Interviewer: The target is 40S ribosomal protein S12, part of the small eukaryotic ribosomal subunit. Where does our antibody Fv sit?

Designer: Across several helices, neighbouring loops and a strand. All structures and binding outcomes here are computed, and none is measured.

Interviewer: The target sequence is: MSDTPAEEVADVPMAEEPAAPGEPMDIMTALQLVLKKAVAHDGLARGLNESVKAIERNNALLCVMAEDCDQPDYTKLIEALCHEHNDVAMIQVTHKLQLGEWAGLCKVDSEGEARKVVGCSCVVVTDYGEETEGLNVLTEYLKTKA

The starting Fv is: VH: QVQLQESGPGLVKPSETLSLTCTVSGFSISNHSLHWVRQAPGKGLEWLGVIHNSGSTDYNTPFTSRLTISVDTSKNQFSLKLSSVTAADTAVYYCARRKEGAFDHWGQGTLVTVSS VL: EIVLTQSPDFQSVTPKEKVTITCRASQSVGRYLHWYQQKPDQSPKLLIKHTDELESGIPSRFSGSGSGTDFTLTINSLEAEDAATYYCQQSFHPLVTFGQGTKLEIK

Co-folded model of the target and the binder:
């Protein structure tokens, strides 16, 4: 170890680019931030099995599905479970690799880029963690889709 | 072998409803999202909307009040209705299947002309 | 809405030359950028998905590169049958958008 403390190098490049001033936050950006907060608070069930269990236990606050799910019959099961368990809100993203990245199933390099991403077909939020601008945007979006 | 084929009237009068059907073979429509895309003569591609395997729909913003996409799984068909058409709706209409975010199969396209 | 801006709009090209078409996104789309070829009076044909994944049956002279906001389609050693209009498309956002198209013609 050098005499210097561990580099004060901010290994902390900006994780994501903030929205430009005056522009409303995009719904996919909002979703990404919400999922990152949920991961940080251990409030994210990841994968079909964990998600089913969370919904069945009535712990689910939000369900996120990837359109390119490898098991489309499981998609119908998840939808039915969400309706049976207090009409859990659902939102769809296009790619399971995109969802895997946002759910933290990846390594993040020093440039803030995800690598070694594992695809994820379904996640369930069980704890949003903090009330954030992303959560406010997501909540308003879901009201318009209901 | 995957195939999509558009069908419907080639001529529609202004203010009326454009109605098209896409007949699909070689895959089950309940397993994929199904899209409509159009192309005005000499112009680029314009996405209209999708019906997901769940039955939910998303429409491009300019069309949210006029567009309906629906599915008939018993016939392996899905449909487009666009109300209140004008000459600006004259285009070749394509149905397409999306897989992993890309449109890997397209119909041949059908020209719909909006004219009085 | 994610706007995709292609460059150039039109290019007159000579067979055997290397041709480069660019697509710039108004915000990052990760690697979720796809390329299509459309010949006159035909449906679009998927060439490349996810930036650089060549579709089955597409000649190896086609390649893609880029990430985030800047993407490139390259045709290495152009052939006469490559005269067509090329489009990029993003799938990062569920509201699909296409670039405005790049028309290639043979000199």
């Amino acid at each position: 170890m050098s005499d210097t403390p561990a580099e004060e190098v901010a290994d902390v490049p900006m994780a994501e680019e903030p929205a430009a001033p005056g522009e409303p936050m995009d719904i996919m950006t909002a979703l990404q931030l919400v999922l990152k907060k949920a991961v940080a608070h251990d409030g994210l069930a990841r994968g079909l099995n964990e998600s089913v269990k969370a919904i069945e236990r009535n712990n689910a606050l939000l369900c996120v599905m990837a359109e390119d799910c490898d098991q489309p019959d499981y998609t119908k099961l998840i939808e039915a479970l969400c309706h049976e368990h207090n009409d859990v809100a659902m939102i769809q993203v296009t790619h399971k690799l995109q969802l895997g990245e946002w759910a933290g199933l990846c390594k993040v390099d020093s440039e803030g880029e995800a690598r070694k991403v594992v695809g994820c077909s379904c996640v369930v939020v069980t704890d949003y963690g903090e009330e954030t601008e992303g959560l406010n945007v997501l909540t308003e979006y879901l009201k318009t889709k209901a | 072998q995957v195939q999509l084929q558009e069908s419907g009237p080639g001529l529609v009068k202004p203010s009326e409803t454009l109605s098209l059907t896409c007949t699909v073979s070689g895959f089950s429509i309940s397993n994929h999202s199904l899209h409509w895309v159009r192309q005005a003569p000499g112009k680029g591609l314009e996405w209209l909307g999708v019906i997901h395997n769940s039955g939910s729909t998303d429409y491009n913003t300019p069309f949210t009040s006029r567009l309906t996409i629906s599915v008939d799984t018993s016939k392996n068909q899905f449909s487009l209705k666009l109300s209140s058409v004008t000459a600006a709706d004259t285009a070749v209409y394509y149905c397409a299947r999306r897989k992993e975010g890309a449109f890997d199969h397209w119909g041949q396209g059908t020209l719909v002309t909006v004219s009085s | 809405e994610i706007v995709l801006t292609q460059s150039p709009d039109f290019q007159s090209v000579t067979p055997k030359e290397k041709v480069t078409i660019t697509c710039r996104a108004s915000q990052s789309v990760g690697r979720y950028l796809h390329w299509y070829q459309q010949k006159p009076d035909q449906s679009p044909k998927l060439l490349i998905k996810h930036t650089d994944e060549l579709e089955s049956g597409i000649p190896s002279r086609f390649s893609g590169s880029g990430s985030g906001t800047d993407f490139t389609l390259t045709i290495n050693s152009l052939e006469a049958e490559d005269a067509a209009t090329y489009y990029c498309q993003q799938s990062f956002h569920p509201l699909v958008t296409f670039g405005q198209g790049t028309k290639l013609e043979i000199k």

Designer: Numbering is sequential along each chain. Antibody residues are marked heavy or light, and the rest are the target's. Each design modifies the incumbent, the best so far, and replaces it only by ranking higher.

Interviewer: Light Phe92 rests against Trp102, and its backbone hydrogen-bonds to Gln98. If we make light p.Phe92Tyr, do we lose affinity?

Designer: No, we gain predicted affinity, and the mutation carries forward. Tyrosine keeps both contacts and also packs against Gln98, so a more polar ring probably suits this patch.

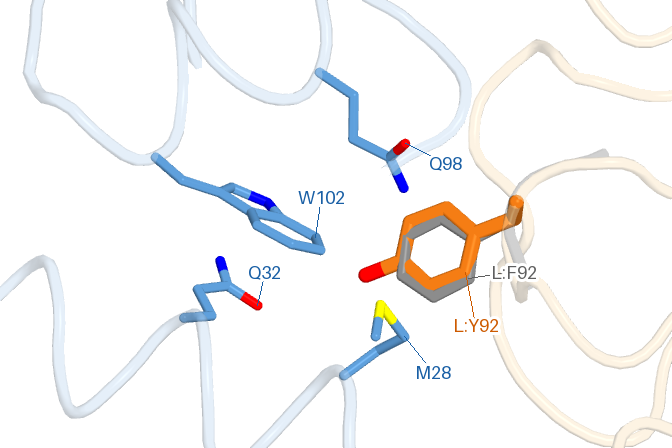
Light p.Phe92Tyr, old side chain gray and new orange, with target Met28, Gln32, Gln98 and Trp102 in blue. In every panel, a dashed line is a polar contact in that particular model; the description keeps to bonds found in a majority of the models.

Interviewer: Heavy Asn31 grazes Pro72 and Lys76. Does the heavy p.Asn31Lys variant hold on more tightly?

Designer: Seemingly not; its modelled grip stays similar, so the incumbent stands. Lysine only brushes Pro72, apparently adding little.

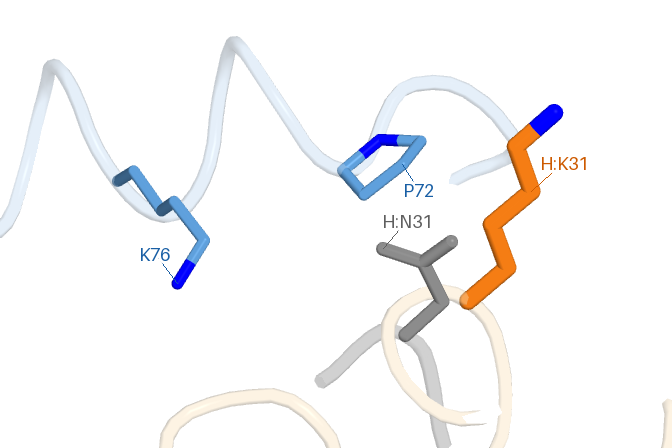
Heavy p.Asn31Lys with target Pro72 and Lys76.

Interviewer: Heavy Arg98 forms a salt bridge with Glu67, and light Pro94 lies against Met28. Is heavy p.Arg98Ser with light p.Pro94Arg predicted to be the better binder?

Designer: No, predicted far worse, with no reliable pose. Removing a charge pair and a hydrophobic contact together may be too much.

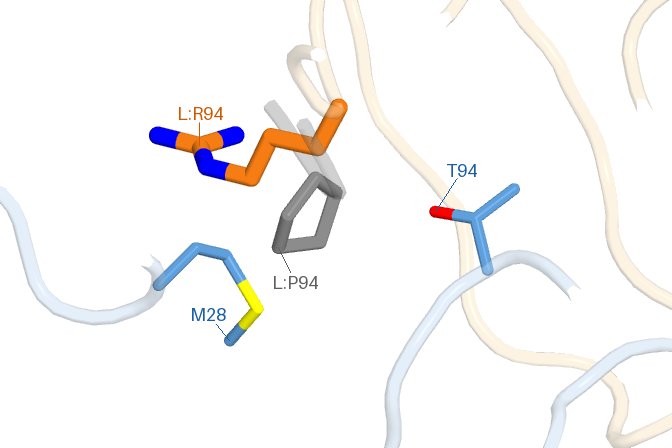
Light p.Pro94Arg with target Met28 and Thr94.

Interviewer: Heavy His52 packs and hydrogen-bonds with Gln92, while light Tyr92 meets Gln98 and Trp102. Does heavy p.His52Glu with light p.Tyr92Leu hurt binding?

Designer: Yes, it badly hurts predicted binding, leaving the placement uncertain. Glutamate might repel Glu67 and leucine lacks the broad aromatic face, but their effects can't be separated.

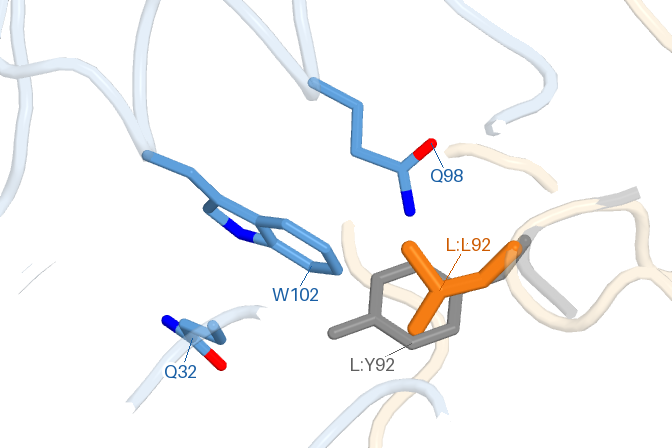
Light p.Tyr92Leu with target Gln32, Gln98 and Trp102.

Interviewer: If we make heavy p.His52Tyr and heavy p.Arg98Ser, changing the partners of Gln92 and Glu67, do we lose affinity?

Designer: Yes, predicted affinity falls sharply, and no dependable pose emerges. The missing salt bridge is again a suspect, though it isn't tested alone.

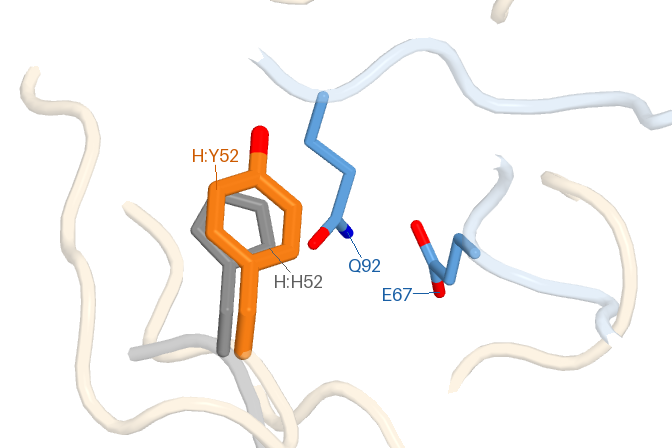
Heavy p.His52Tyr, laid onto the incumbent's pose, with target Glu67 and Gln92.

Interviewer: Light Tyr32 leans on His95 and Gln98, hydrogen-bonding to the latter's backbone, and light Tyr92 contacts Gln98 and Trp102. Does light p.Tyr32Phe with light p.Tyr92Phe hold on more tightly?

Designer: Seemingly not; its modelled grip loosens greatly, with no settled pose. The start already docks with light Phe92, which points to the lost hydroxyl of light Tyr32.

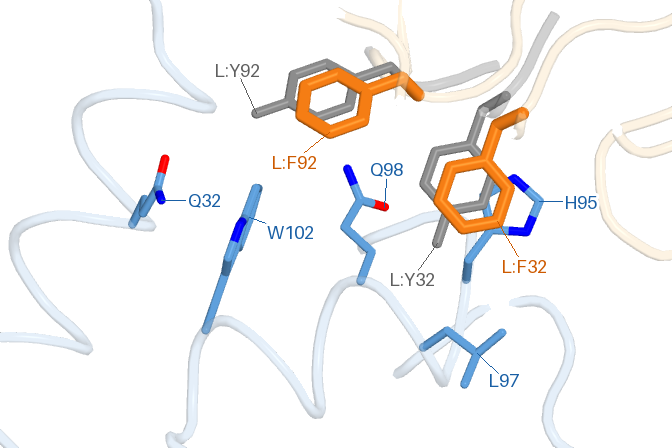
Light p.Tyr32Phe and p.Tyr92Phe with target Gln32, His95, Gln98 and Trp102.

Interviewer: Heavy Asn31 skims Pro72 and Lys76, and heavy His52 bonds to Gln92. Is heavy p.Asn31Lys with heavy p.His52Tyr predicted to be the better binder?

Designer: Yes, predicted better, and both mutations join the incumbent. Heavy Lys31 packs against Pro72, and heavy Tyr52 spans Glu67 and Gln92. Nearby, heavy Ser33 gains packing with Glu67, heavy His35 a hydrogen bond to it, and heavy Asn53 one to Thr75, although light Tyr32 loses its bond to Gln98. Since lysine alone changes little, the larger ring probably seats these loops better, perhaps with lysine's help.

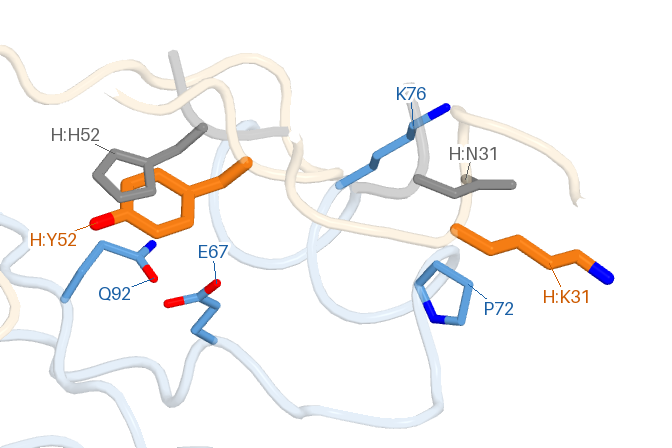
Heavy p.Asn31Lys and p.His52Tyr with target Glu67, Pro72, Lys76 and Gln92.

Interviewer: Heavy Arg98 still pairs with Glu67, and light Pro94 with Met28. On this incumbent, does heavy p.Arg98Ser with light p.Pro94Arg hurt binding?

Designer: Yes, predicted binding suffers severely. The pose shifts, and light Arg94 reaches Glu67, Thr94 and the Gln92 backbone. Heavy positions 33, 35 and 98 all lose Glu67, so a substitute salt bridge apparently can't replace that network.

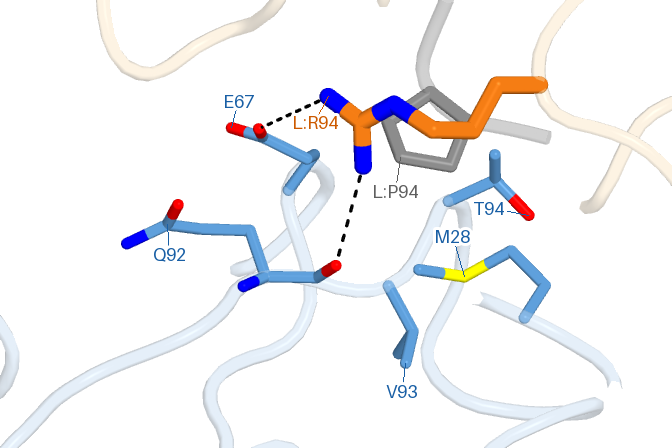
Light p.Pro94Arg with target Met28, Glu67, Gln92 and Thr94.

Interviewer: Light Ser91 hydrogen-bonds to Thr94 and His95, and light Pro94 touches Met28. If we make light p.Ser91Gln and light p.Pro94Leu, do we lose affinity?

Designer: Yes, computed affinity falls steeply, without a trustworthy pose. Added bulk or the loss of proline's rigidity could distort a loop that bonds through its backbone.

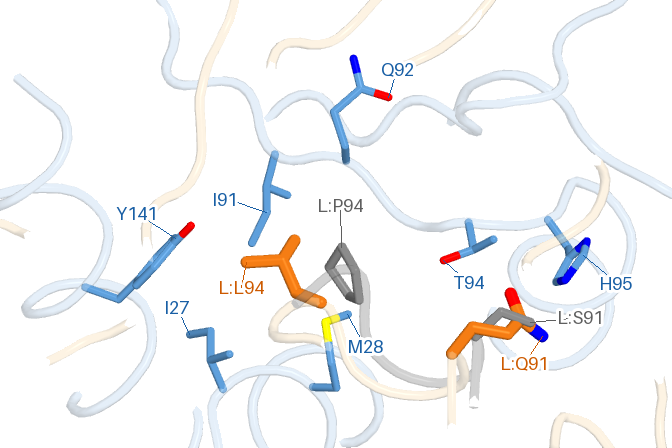
Light p.Ser91Gln and p.Pro94Leu with target Met28, Gln92, Thr94 and His95.

Interviewer: Heavy Tyr52 covers Glu67 and Gln92, and light Tyr32 covers His95 and Gln98. Does heavy p.Tyr52His with light p.Tyr32Phe hold on more tightly?

Designer: Seemingly not; its predicted grip is far looser and its placement unclear. The second design docks and differs only by having light Tyr32, again implicating that hydroxyl, at least alongside heavy His52.

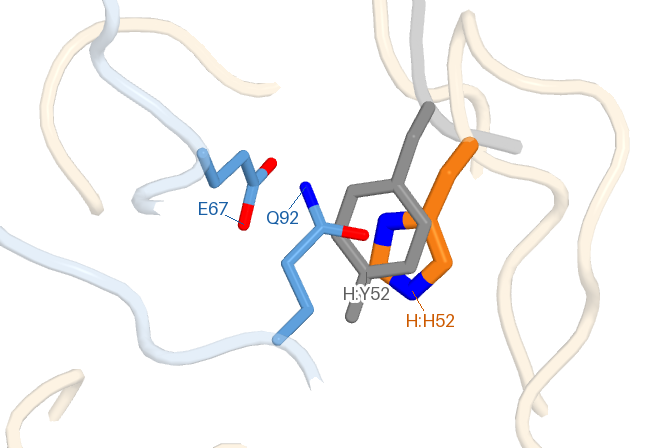
Heavy p.Tyr52His with target Glu67 and Gln92.

Interviewer: Heavy Gly101 just reaches Thr94 and His95. Does heavy p.Gly101Asp hurt binding?

Designer: Yes, it greatly hurts predicted binding, and no convincing pose remains. There is probably no room for a charged side chain, so even a faint contact can mark a demanding position.

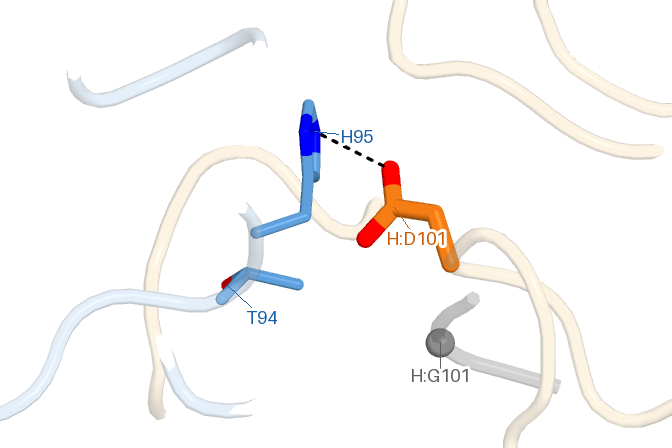
Heavy p.Gly101Asp with target Thr94 and His95.

Interviewer: Heavy Lys31 rests on Pro72, and heavy Asp58 pairs with Lys145. If we make heavy p.Lys31Ile and heavy p.Asp58Glu, do we lose affinity?

Designer: Yes, predicted affinity falls. Glutamate keeps the salt bridge and adds a hydrogen bond to Tyr141, but isoleucine makes no lasting contact and heavy His35 releases Glu67. Those losses may outweigh the gain.

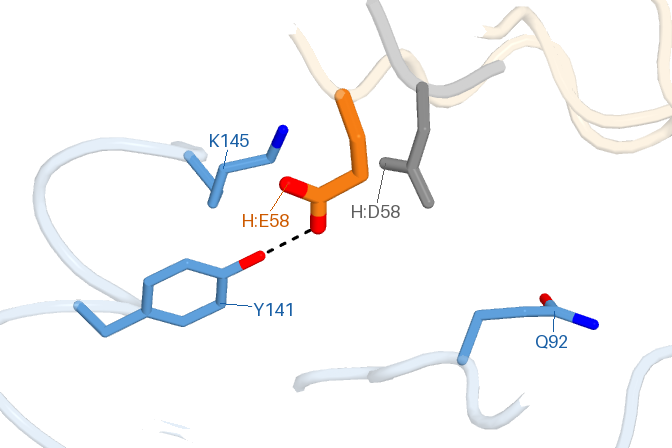
Heavy p.Asp58Glu with target Gln92, Tyr141 and Lys145.

Interviewer: Heavy Arg98 holds Glu67, while light Tyr92 now hydrogen-bonds to Gln32 besides contacting Gln98 and Trp102. Does heavy p.Arg98Ser with light p.Tyr92Phe hold on more tightly?

Designer: Seemingly not; its modelled grip loosens. In a shifted pose, phenylalanine meets Met28, Thr29 and Trp102 but cannot bond to Gln32. The Glu67 network dissolves, and new light-chain bonds to Glu101 apparently don't compensate.

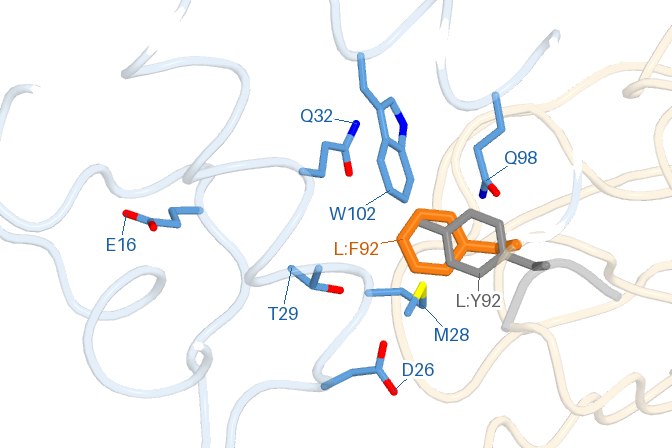
Light p.Tyr92Phe with target Met28, Thr29, Gln32, Gln98 and Trp102.

Interviewer: Light Tyr32 lies across His95 and Gln98. Is the light p.Tyr32Asp variant predicted to be the better binder?

Designer: No, predicted far worse, with no secure placement. A short, charged side chain presumably can't supply the ring's packing.

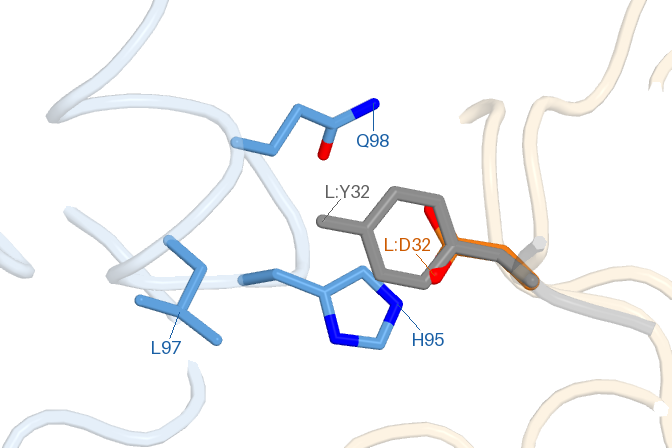
Light p.Tyr32Asp, laid onto the incumbent's pose, with target His95, Leu97 and Gln98.

Interviewer: Heavy Tyr52 contacts Glu67 and Gln92, while heavy Asn53 touches Pro72 and bonds to Thr75. Does heavy p.Tyr52His with heavy p.Asn53Tyr hurt binding?

Designer: Yes, predicted binding is much weaker. Histidine hydrogen-bonds to Gln92, and the new tyrosine to the Ala66 and Glu67 backbones. However, heavy His35 loses Glu67 and heavy Ser54 loses Thr75, suggesting the loops fit less well.

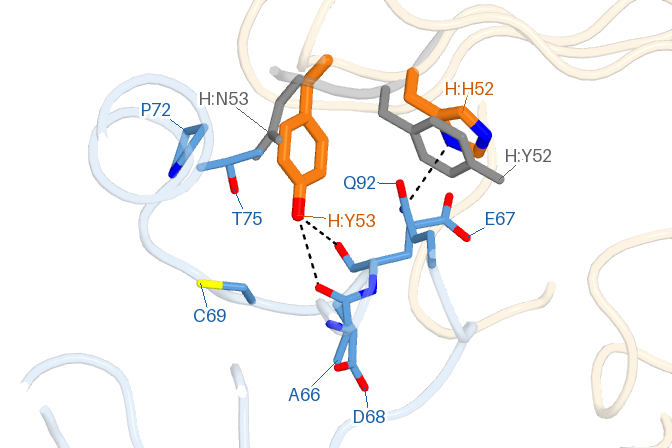
Heavy p.Tyr52His and p.Asn53Tyr with target Ala66, Glu67, Pro72, Thr75 and Gln92.

Interviewer: Light Ser28 has no regular target partner, and light Pro94 sits on Met28. If we make light p.Ser28Asp and light p.Pro94Arg, do we lose affinity?

Designer: Yes, computed affinity falls. Arginine keeps Met28 and adds Ile91, Gln92 and Tyr141, but brings positive charge near Lys145, while heavy His35 loses Glu67. Either could contribute.

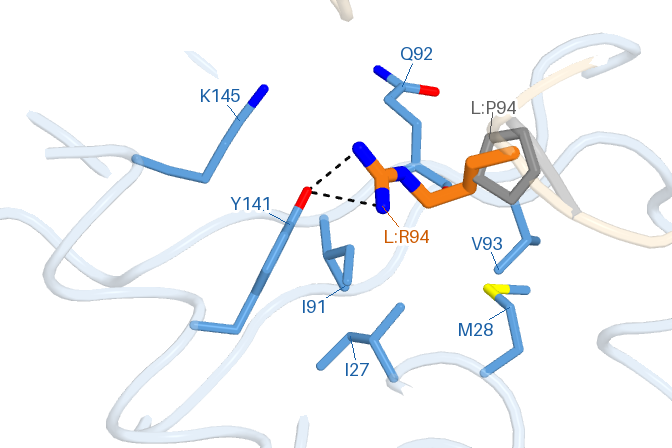
Light p.Pro94Arg with target Met28, Ile91, Gln92, Tyr141 and Lys145.

Interviewer: Heavy Ser30 grazes Pro72, and heavy Asn53 engages Pro72 and Thr75. Does heavy p.Ser30Arg with heavy p.Asn53Asp hold on more tightly?

Designer: Seemingly not; its predicted grip loosens. Arginine lands near Lys76 and aspartate near Glu79, so repulsion is plausible at both. Contacts with Glu67 and Thr75 also thin out.

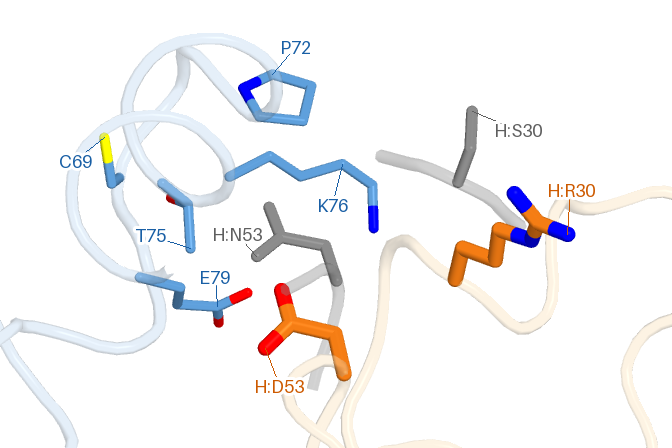
Heavy p.Ser30Arg and p.Asn53Asp with target Pro72, Thr75, Lys76 and Glu79.

Interviewer: Which design ranks best overall?

Designer: The one combining light p.Phe92Tyr, heavy p.Asn31Lys and heavy p.His52Tyr. It is predicted to bind far better than the start, with moderate confidence in its interface.

Its sequence is: VH: QVQLQESGPGLVKPSETLSLTCTVSGFSISKHSLHWVRQAPGKGLEWLGVIYNSGSTDYNTPFTSRLTISVDTSKNQFSLKLSSVTAADTAVYYCARRKEGAFDHWGQGTLVTVSS VL: EIVLTQSPDFQSVTPKEKVTITCRASQSVGRYLHWYQQKPDQSPKLLIKHTDELESGIPSRFSGSGSGTDFTLTINSLEAEDAATYYCQQSYHPLVTFGQGTKLEIK

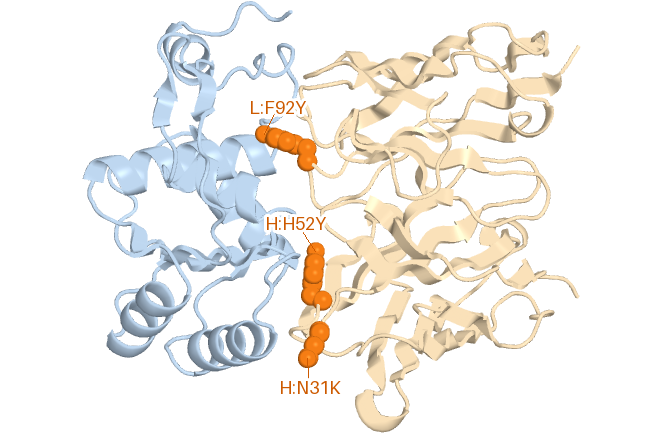
The final complex, target pale blue and binder pale orange, with side chains that differ from the start as orange spheres.

Interviewer: What does this target want from a binder?

Designer: The predictions favor surrounding Glu67 with positive heavy Arg98, hydrogen-bonding heavy Ser33 and His35, and aromatic heavy Tyr52. Small, neutral polar residues at heavy 53, 54 and 56 suit Thr75 and Glu79. Heavy Lys31 covers Pro72, and acidic heavy Asp58 pairs with Lys145.

They also favor tyrosines at light 32 and 92 against His95, Gln98 and Trp102, compact light Ser91 bonding to Thr94 and His95, light His93 bonding to Asp26, and light Pro94 on Met28. Heavy 101 is probably best left as glycine. They argue against like charges near Lys76, Glu79 or Lys145, and against trading the Glu67 network for extra contacts elsewhere.